Researcher: The target is a response regulator from unclassified Chloroflexota, or possibly one domain of it.

Target sequence: MESKARRNAGASAASQAAQADEDLVDVLLVEDDPSVLEMYRLKLELDGYRVNTALDGEEGLKKASDLKPDIIFLDIRLPKMDGLEVLRKLRAQDKTREIPVIILSNYDEEDLVARGLRLGAHEYLIKARTTPTSLSEGIEDWLKE

Starting minibinder: SPKKAIIKMGLKLTKKILKSLFKKYQKAKKGADDDDDAAELAKYLKKQIKKFEKQLDELWKQQ

The predicted pose of the binder on its target:
């Protein structure tokens, strides 16, 4: 995990040549607003990350299980299965239990923050305060301790 | 609010510009190993993308 992150972080300046690299860091974005999703995806792809997306919680859970991404950005308010339930299920499965999950939400309610962190999210971020650049820059740190 | 509507419009426009630039960049980058003109275009497009990424982040902070 850490070695993948360091290669991609060091390769951000050389990201033009990294698009065919099988060792790319895999990111899953779970977000039901396509405009928000595309803004984050675009920046992450520019920085050399391989990005998969999901528009609802059920798709998010399935893709996390199938692809076993290196990091997951997870909205809470999602159709079909909300993000806290997705997180609970990810932590219940051996194959996804250790994947870093960063909650990325419009809501800064203390109860939601506490529940997300208690369920095992690595961090709880507010979309309005998390620019696409800051999200991308944070991946290196979230992939190590 | 009217200011937030203007910011949303700016975000939408900046996103469209970035998507267009990124597509052109990927095409130019594909040819850059064997074509000096494609390499120079990719370099120019990368600079433009960075400029609009800054604009995107600034608008994002204001929403």
């Amino acid at each position: 995990m850490e070695s993948k992150a360091r290669r991609n972080a060091g390769a951000s300046a050389a990201s033009q040549a990294a698009q065919a690299d099988e060792d790319l860091v895999d990111v899953l974005l779970v977000e039901d607003d396509p405009s928000v999703l595309e803004m984050y995806r675009l920046k992450l792809e520019l920085d050399g990350y391989r990005v998969n997306t999901a528009l609802d919680g059920e798709e998010g859970l399935k893709k996390a299980s199938d692809l076993k991404p290196d990091i997951i950005f997870l909205d809470i308010r999602l159709p079909k299965m909300d993000g806290l339930e997705v997180l609970r299920k990810l932590r219940a499965q051996d194959k996804t239990r250790e994947i870093p999950v960063i909650i990325l939400s419009n809501y800064d309610e203390e109860d939601l923050v506490a529940r997300g962190l208690r369920l095992g999210a690595h961090e709880y971020l507010i979309k309005a305060r998390t620019t696409p650049t800051s999200l991308s820059e944070g991946i290196e740190d979230w992939l190590k301790e | 609010s009217p200011k937030k509507a203007i910011i949303k419009m700016g975000l939408k426009l900046t996103k469209k510009i970035l998507k267009s630039l990124f597509k052109k960049y990927q095409k130019a980058k594909k040819g850059a190993d064997d074509d000096d003109d494609a390499a120079e275009l990719a370099k120019y497009l990368k600079k433009q993308i960075k400029k609009f990424e800054k604009q995107l982040d600034e608008l994002w902070k204001q929403q």

Modeller: All the structures and binding outcomes here are computed, and none is measured.

Researcher: The first variant is Y25→S + D57→A. Binder Y25 has no steady target contact, while D57 rests against target T131 and hydrogen-bonds to T133. Would the complex be more or less stable?

Modeller: Less stable, by prediction, so the starting design remains our reference, the best so far. The variant has no reliable pose. Alanine cannot keep the hydrogen bond, which may explain the loss, but removing the tyrosine could also contribute.

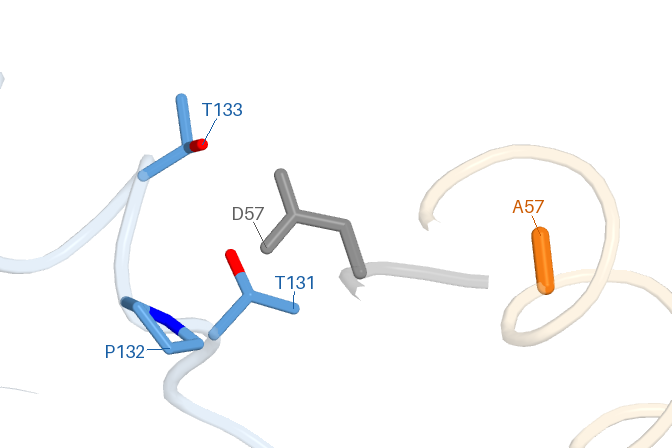
D57→A is overlaid on the reference pose near target T131, P132 and T133, with the old side chain gray, the new one orange and target residues blue. Throughout, dashed lines are the polar contacts of just the one model drawn; the text goes by what most predictions agree on, which may be fewer bonds.

Researcher: Binder P2 makes no lasting contact, and L18 lies against target L42. Tighter or looser binding after P2→I + L18→M?

Modeller: Neither, really, in the prediction, and the reference stays. I2 remains out of contact, and M18 still meets target L42, so one medium-sized hydrophobic side chain seems to stand in for another.

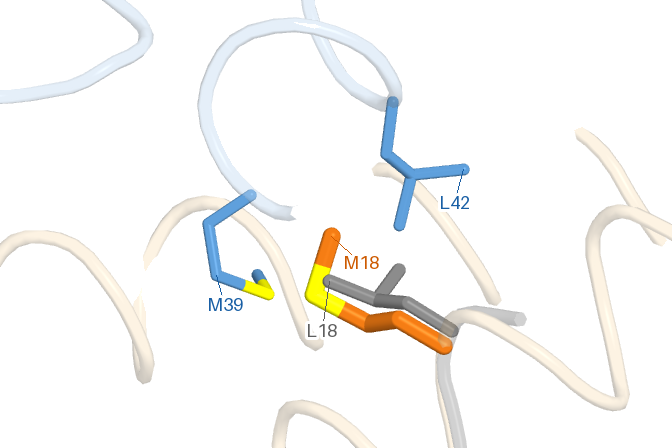
L18→M is shown beside target M39 and L42.

Researcher: Binder K29 has no steady partner. W60 touches target M39, Y40, T131 and P132 and hydrogen-bonds to the backbone of K127 and T130. True or false: K29→T + W60→S would favor binding.

Modeller: False; it is predicted to disfavor binding, and no dependable pose emerges. Serine is probably too small to replace tryptophan's broad ring, although its effect is not separated from that of K29→T.

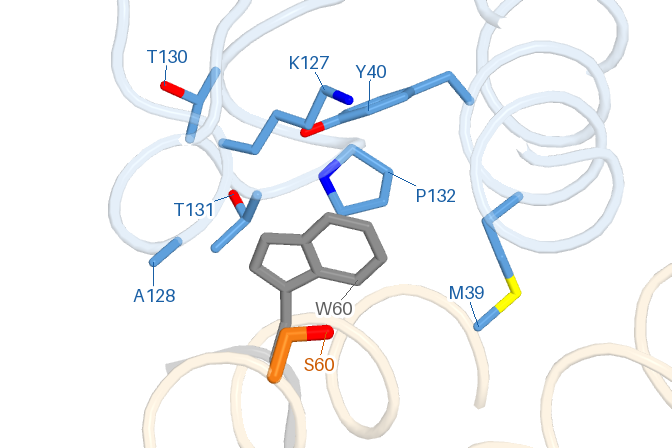
W60→S is overlaid on the reference pose among target M39, Y40, K127 and T130 to P132.

Researcher: In the binder's first helix, K15 leans on target M39, while D34, in the loop, has no stable contact. How does K15→F + D34→E change affinity?

Modeller: It probably raises it greatly, according to the model, and this variant becomes the reference. F15 spans target E38, M39 and L42, while E34 stays off the interface. The ring plausibly covers this largely hydrophobic patch better than a charged lysine, though the two substitutions are not separated. The gain comes despite binder L18, F22 and E53 losing touch with target L42, E45 and L46, respectively.

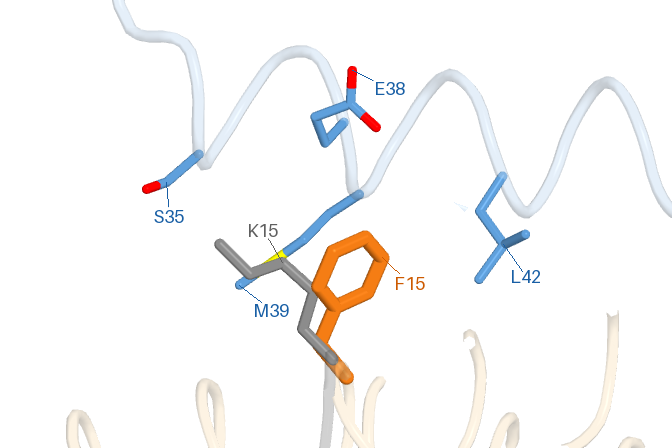
K15→F is shown with target S35, E38, M39 and L42.

Researcher: In the binder's second helix, K46 has no regular partner and K61 touches target T131. Is K46→R + K61→L a poorer binder than the reference?

Modeller: No, it is predicted to be a far better one, and both substitutions carry forward. L61 lies against target R129 as well as T131, R46 grazes target D47, and binder F22 regains target E45. Leucine may suit the nonpolar parts of the arginine and threonine side chains, but neither substitution can take sole credit.

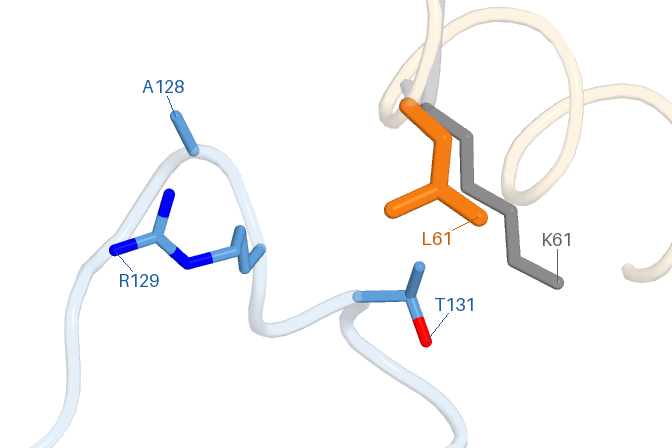
K61→L is shown with target A128, R129 and T131.

Researcher: Binder G31, in the first helix, makes no steady contact. Is G31→K likely to harm binding?

Modeller: No, it is expected to be neutral, and it is not kept. The lysine finds no target partner either, which probably explains the lack of effect.

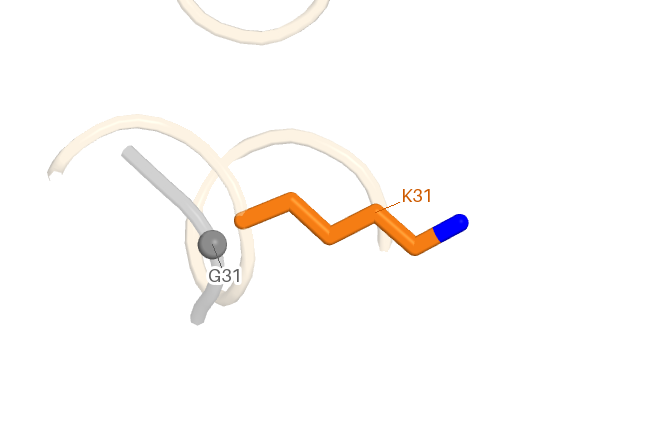
G31→K is shown with no target residue near enough to draw.

Researcher: Binder K29 is likewise off the interface. If K29→A + G31→K went in, would the complex be more or less stable?

Modeller: About equally stable, as modelled, so the reference holds. Neither new residue engages the target consistently. The pair trades one lysine for another nearby, and may leave that end of the helix much as it is.

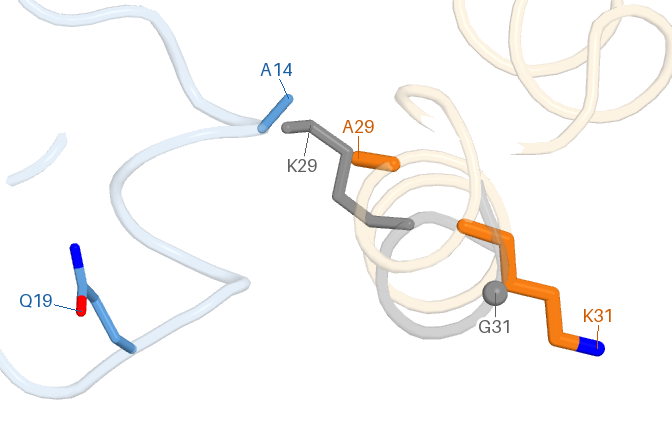
K29→A + G31→K is shown with target A14 and Q19.

Researcher: Binder E53 forms a salt bridge with target K43 but sits near the like-charged D47. W60 still lies among target M39, Y40, T131 and P132. Tighter or looser after E53→L + W60→K?

Modeller: Much looser, the model predicts. L53 touches target L42 and K43 but cannot form the salt bridge, and K60 keeps only T131. Binder F15 also loses target L42, although R46 and L56 gain contacts. Losing tryptophan's packing and backbone hydrogen bonds is a likely cause, with the share of E53→L unknown.

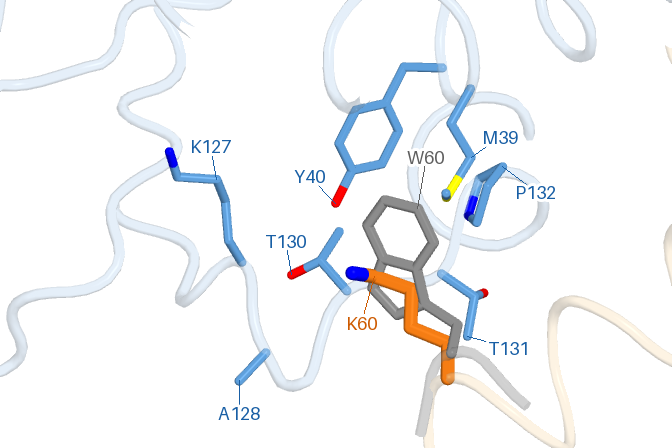
W60→K is shown among target M39, Y40, K127 and T130 to P132.

Researcher: Binder I49 rests on target L46, and K29 has no steady contact. True or false: K29→A + I49→L would favor binding.

Modeller: False; the prediction strongly disfavors it and gives no trustworthy pose. Leucine branches differently from isoleucine and might fit target L46 less well, but the alanine could equally be responsible.

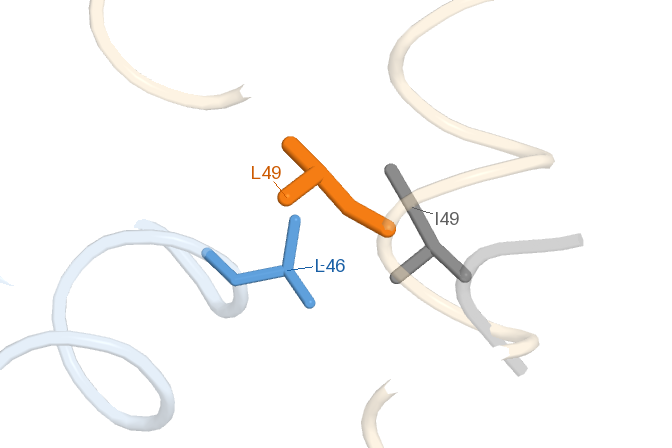
I49→L is shown beside target L46.

Researcher: How does K29→A alone, removing that same uninvolved binder lysine, change affinity?

Modeller: It sharply lowers the predicted affinity, and the binder cannot be placed reliably. The previous loss therefore cannot be pinned on I49→L. Contacts do not explain this result. Since K29→A is tolerated alongside G31→K, a positive charge in that region may matter, but that is only an inference.

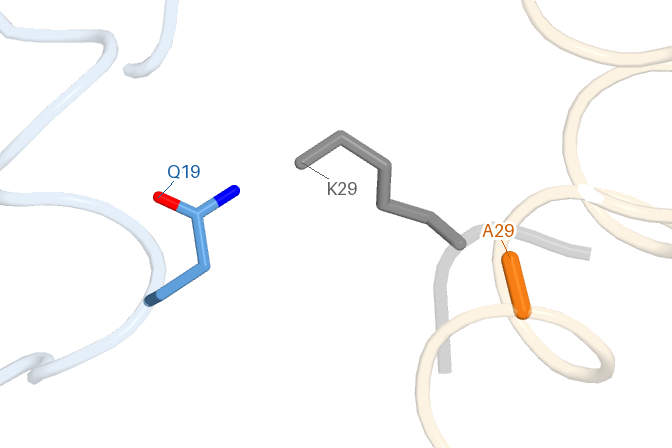
K29→A is overlaid on the reference pose near target Q19.

Researcher: Binder F15 covers target E38, M39 and L42. Is the F15→L variant a poorer binder than the reference?

Modeller: Yes, far poorer in the prediction, with no settled pose. Leucine is hydrophobic too, so this patch seems to need the size or flat face of the ring. That also supports phenylalanine as the useful half of K15→F + D34→E.

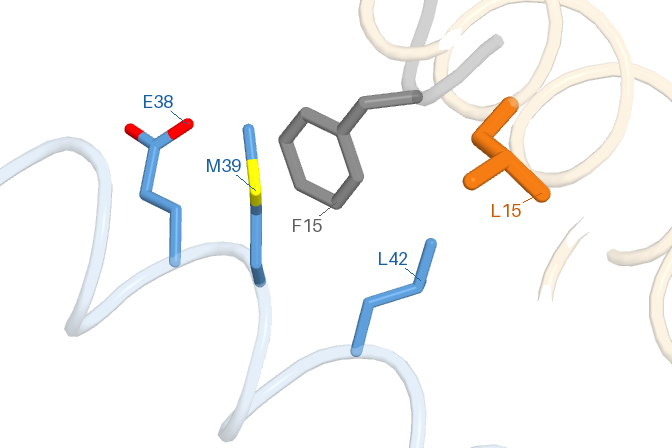
F15→L is overlaid on the reference pose beside target E38, M39 and L42.

Researcher: Binder I49 touches target L46, and W60 bridges from target M39 and Y40 to the loop at T130 and T131. Is I49→F + W60→L likely to be harmful?

Modeller: Yes, it is expected to be very harmful to binding, and the pose is uncertain. Leucine lacks both the reach of tryptophan and its hydrogen-bonding ring nitrogen, while phenylalanine may crowd position 49. Either or both could be at fault.

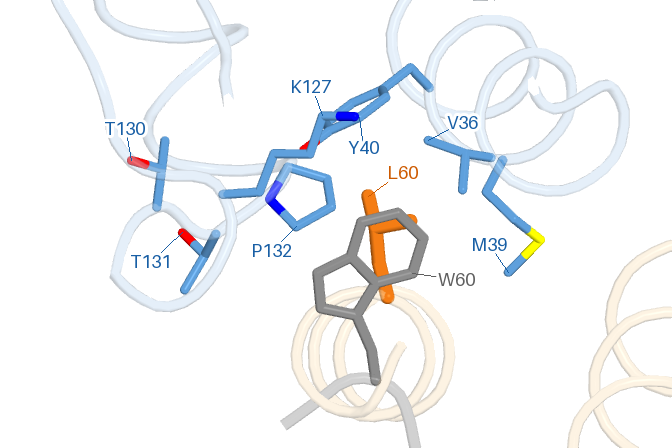
W60→L is shown among target V36, M39, Y40, K127 and T130 to P132.

Researcher: Take I49→W + D57→V, where binder I49 meets target L46, and D57 meets target T131 and hydrogen-bonds to T133. Would the complex be more or less stable?

Modeller: Less stable, as computed. The binder shifts, bringing W49 against target M39, L42, K43 and P132, and binder K19, L45 and F52 pick up contacts. However, V57 only brushes target T131, and both the T133 hydrogen bond and the salt bridge to target K43 disappear. The added packing apparently fails to repay the lost polar interactions.

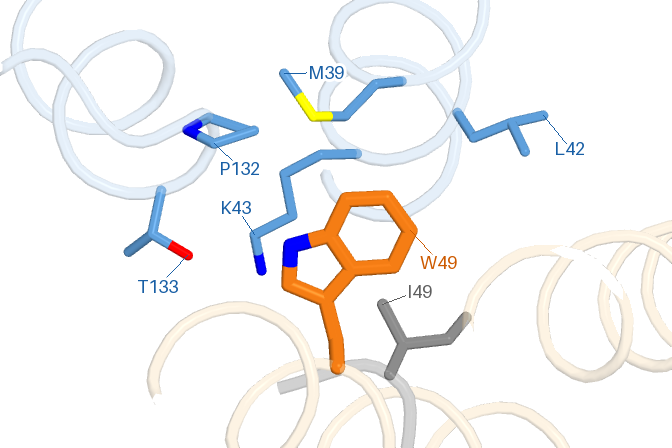
I49→W is shown near target M39, L42, K43 and P132, with the old binder overlaid on the new pose.

Researcher: Binder E53 pairs with target K43, close to the acidic D47. Tighter or looser binding after E53→Y?

Modeller: Tighter, by prediction, and this becomes the reference. Y53 lies against target L42, K43 and P132 and hydrogen-bonds to the backbone of M39 and K43. Binder R46 gains a hydrogen bond to the backbone of target L46, and binder L56 reaches target P132. Tyrosine probably more than makes up for the salt bridge by combining a ring with a hydroxyl, while removing the repulsion from target D47.

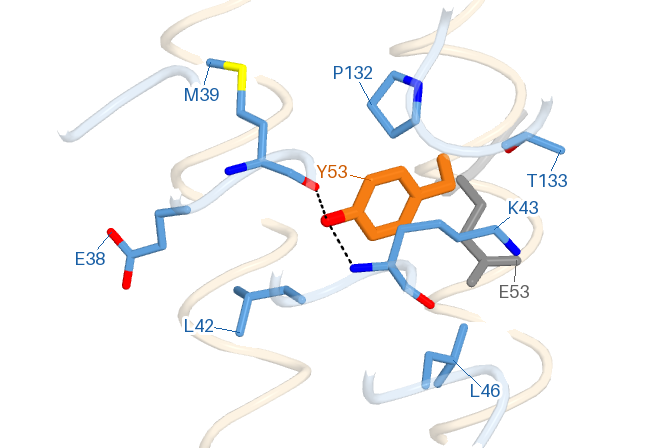
E53→Y is shown among target M39, L42, K43, L46 and P132.

Researcher: Binder Y53 now holds those contacts, and L56 touches target P132. True or false: Y53→E + L56→M would favor binding.

Modeller: False; it is modelled as disfavoring binding. E53 recovers the salt bridge to target K43, along with the unfavorable closeness to D47, and binder Y25 and R46 lose hold of target L46. M56 keeps target P132. Given the previous variant, giving up tyrosine is the likelier cause.

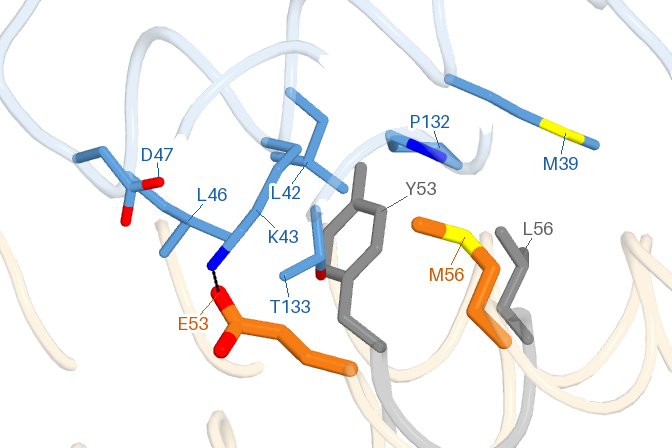
Y53→E + L56→M is shown with target M39, L42, K43, L46, D47 and P132.

Researcher: Binder L56 meets target P132 from within the second helix. How does L56→P change affinity?

Modeller: It is expected to lower it greatly, and no convincing pose remains. Proline lacks the backbone amide hydrogen that a helix relies on, so it probably distorts the stretch carrying binder Y53, D57 and W60.

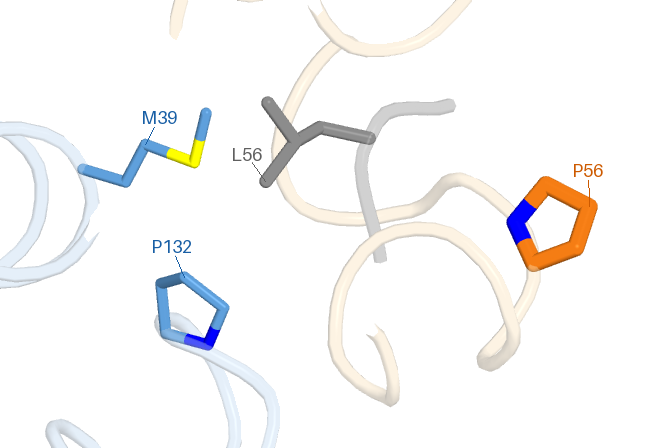
L56→P is overlaid on the reference pose near target M39 and P132.

Researcher: Binder W60 contacts target M39, Y40 and T130 to P132, with hydrogen bonds to the K127 and T130 backbone. Is W60→K alone a poorer binder than the reference?

Modeller: Yes, a poorer one in the model. K60 keeps the hydrogen bond to target K127 and the contact with T131 but loses the rest, while binder L56 picks up target M39. Lysine can donate a hydrogen bond, yet its slender chain apparently cannot fill the ring's space.

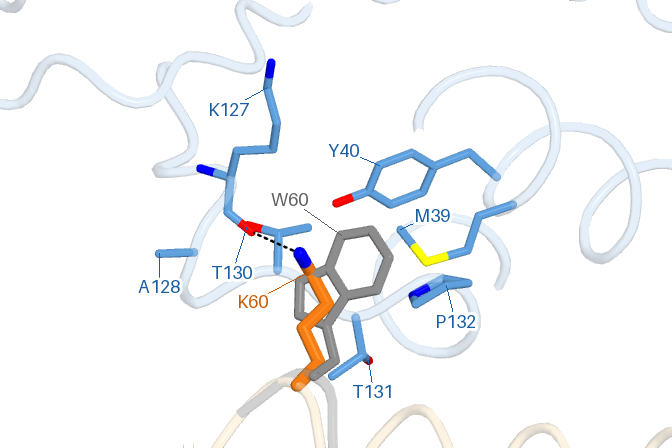
W60→K is shown with target M39, Y40, K127, A128 and T130 to P132.

Researcher: Binder D57 sits against target T131 and hydrogen-bonds to T133. Is D57→Q likely to be harmful?

Modeller: Yes, predicted binding suffers badly, and the binder has no clear placement. Glutamine can hydrogen-bond, but it is longer and uncharged. Target T133 lies near the start of a helix, where a short, negatively charged side chain often fits well, which may explain the preference for aspartate.

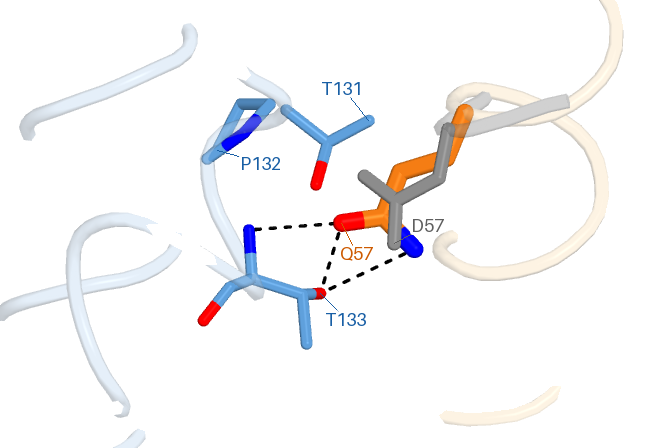
D57→Q is shown beside target T131, P132 and T133.

Researcher: Binder R46 touches target L46 and hydrogen-bonds to its backbone, while W60 fills its site between target M39 and P132. With R46→G + W60→V, would the complex be more or less stable?

Modeller: Far less stable, the prediction says. G46 has no steady contact, V60 reaches only target T131, and binder L56 trades target P132 for M39. Both substitutions remove packing and hydrogen bonds, and glycine may also loosen the helix, so the blame could be shared.

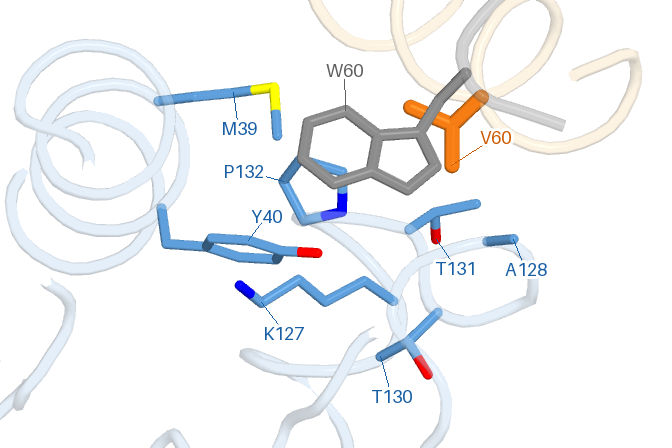
W60→V is shown among target M39, Y40, K127 and T130 to P132.

Researcher: Which design is best overall?

Modeller: The one carrying K15→F + D34→E + K46→R + E53→Y + K61→L. It is predicted to bind far better than the start, with a confidently modelled interface.

Final sequence: SPKKAIIKMGLKLTFKILKSLFKKYQKAKKGADEDDDAAELAKYLRKQIKKFYKQLDELWLQQ

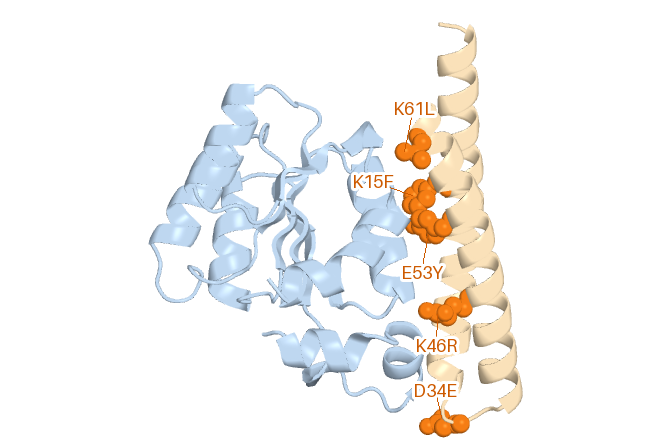
The final complex is shown with the target pale blue, the binder pale orange and the side chains that differ from the start as orange spheres.

Researcher: What does this target want from a binder?

Modeller: The predictions favor aromatic side chains around target M39, L42 and P132. Binder F15 covers target E38, M39 and L42. Binder Y53 combines packing with backbone hydrogen bonds, and W60 does the same between target Y40 and the T130 loop. A short acidic residue at binder position 57 supplies the hydrogen bond to target T133.

Around that core, binder F22, Y25, R46 and I49 gather on target L46, L56 meets target P132, and L61 lies on target R129 and T131. These contacts are mostly hydrophobic, and R46 and L61 are supported only as a pair.

The predictions argue against smaller side chains at binder positions 15 and 60, glutamate at 53, replacing D57, and proline within the second helix. They also caution against removing binder K29 without adding a lysine nearby, even though it has no steady contact with the target.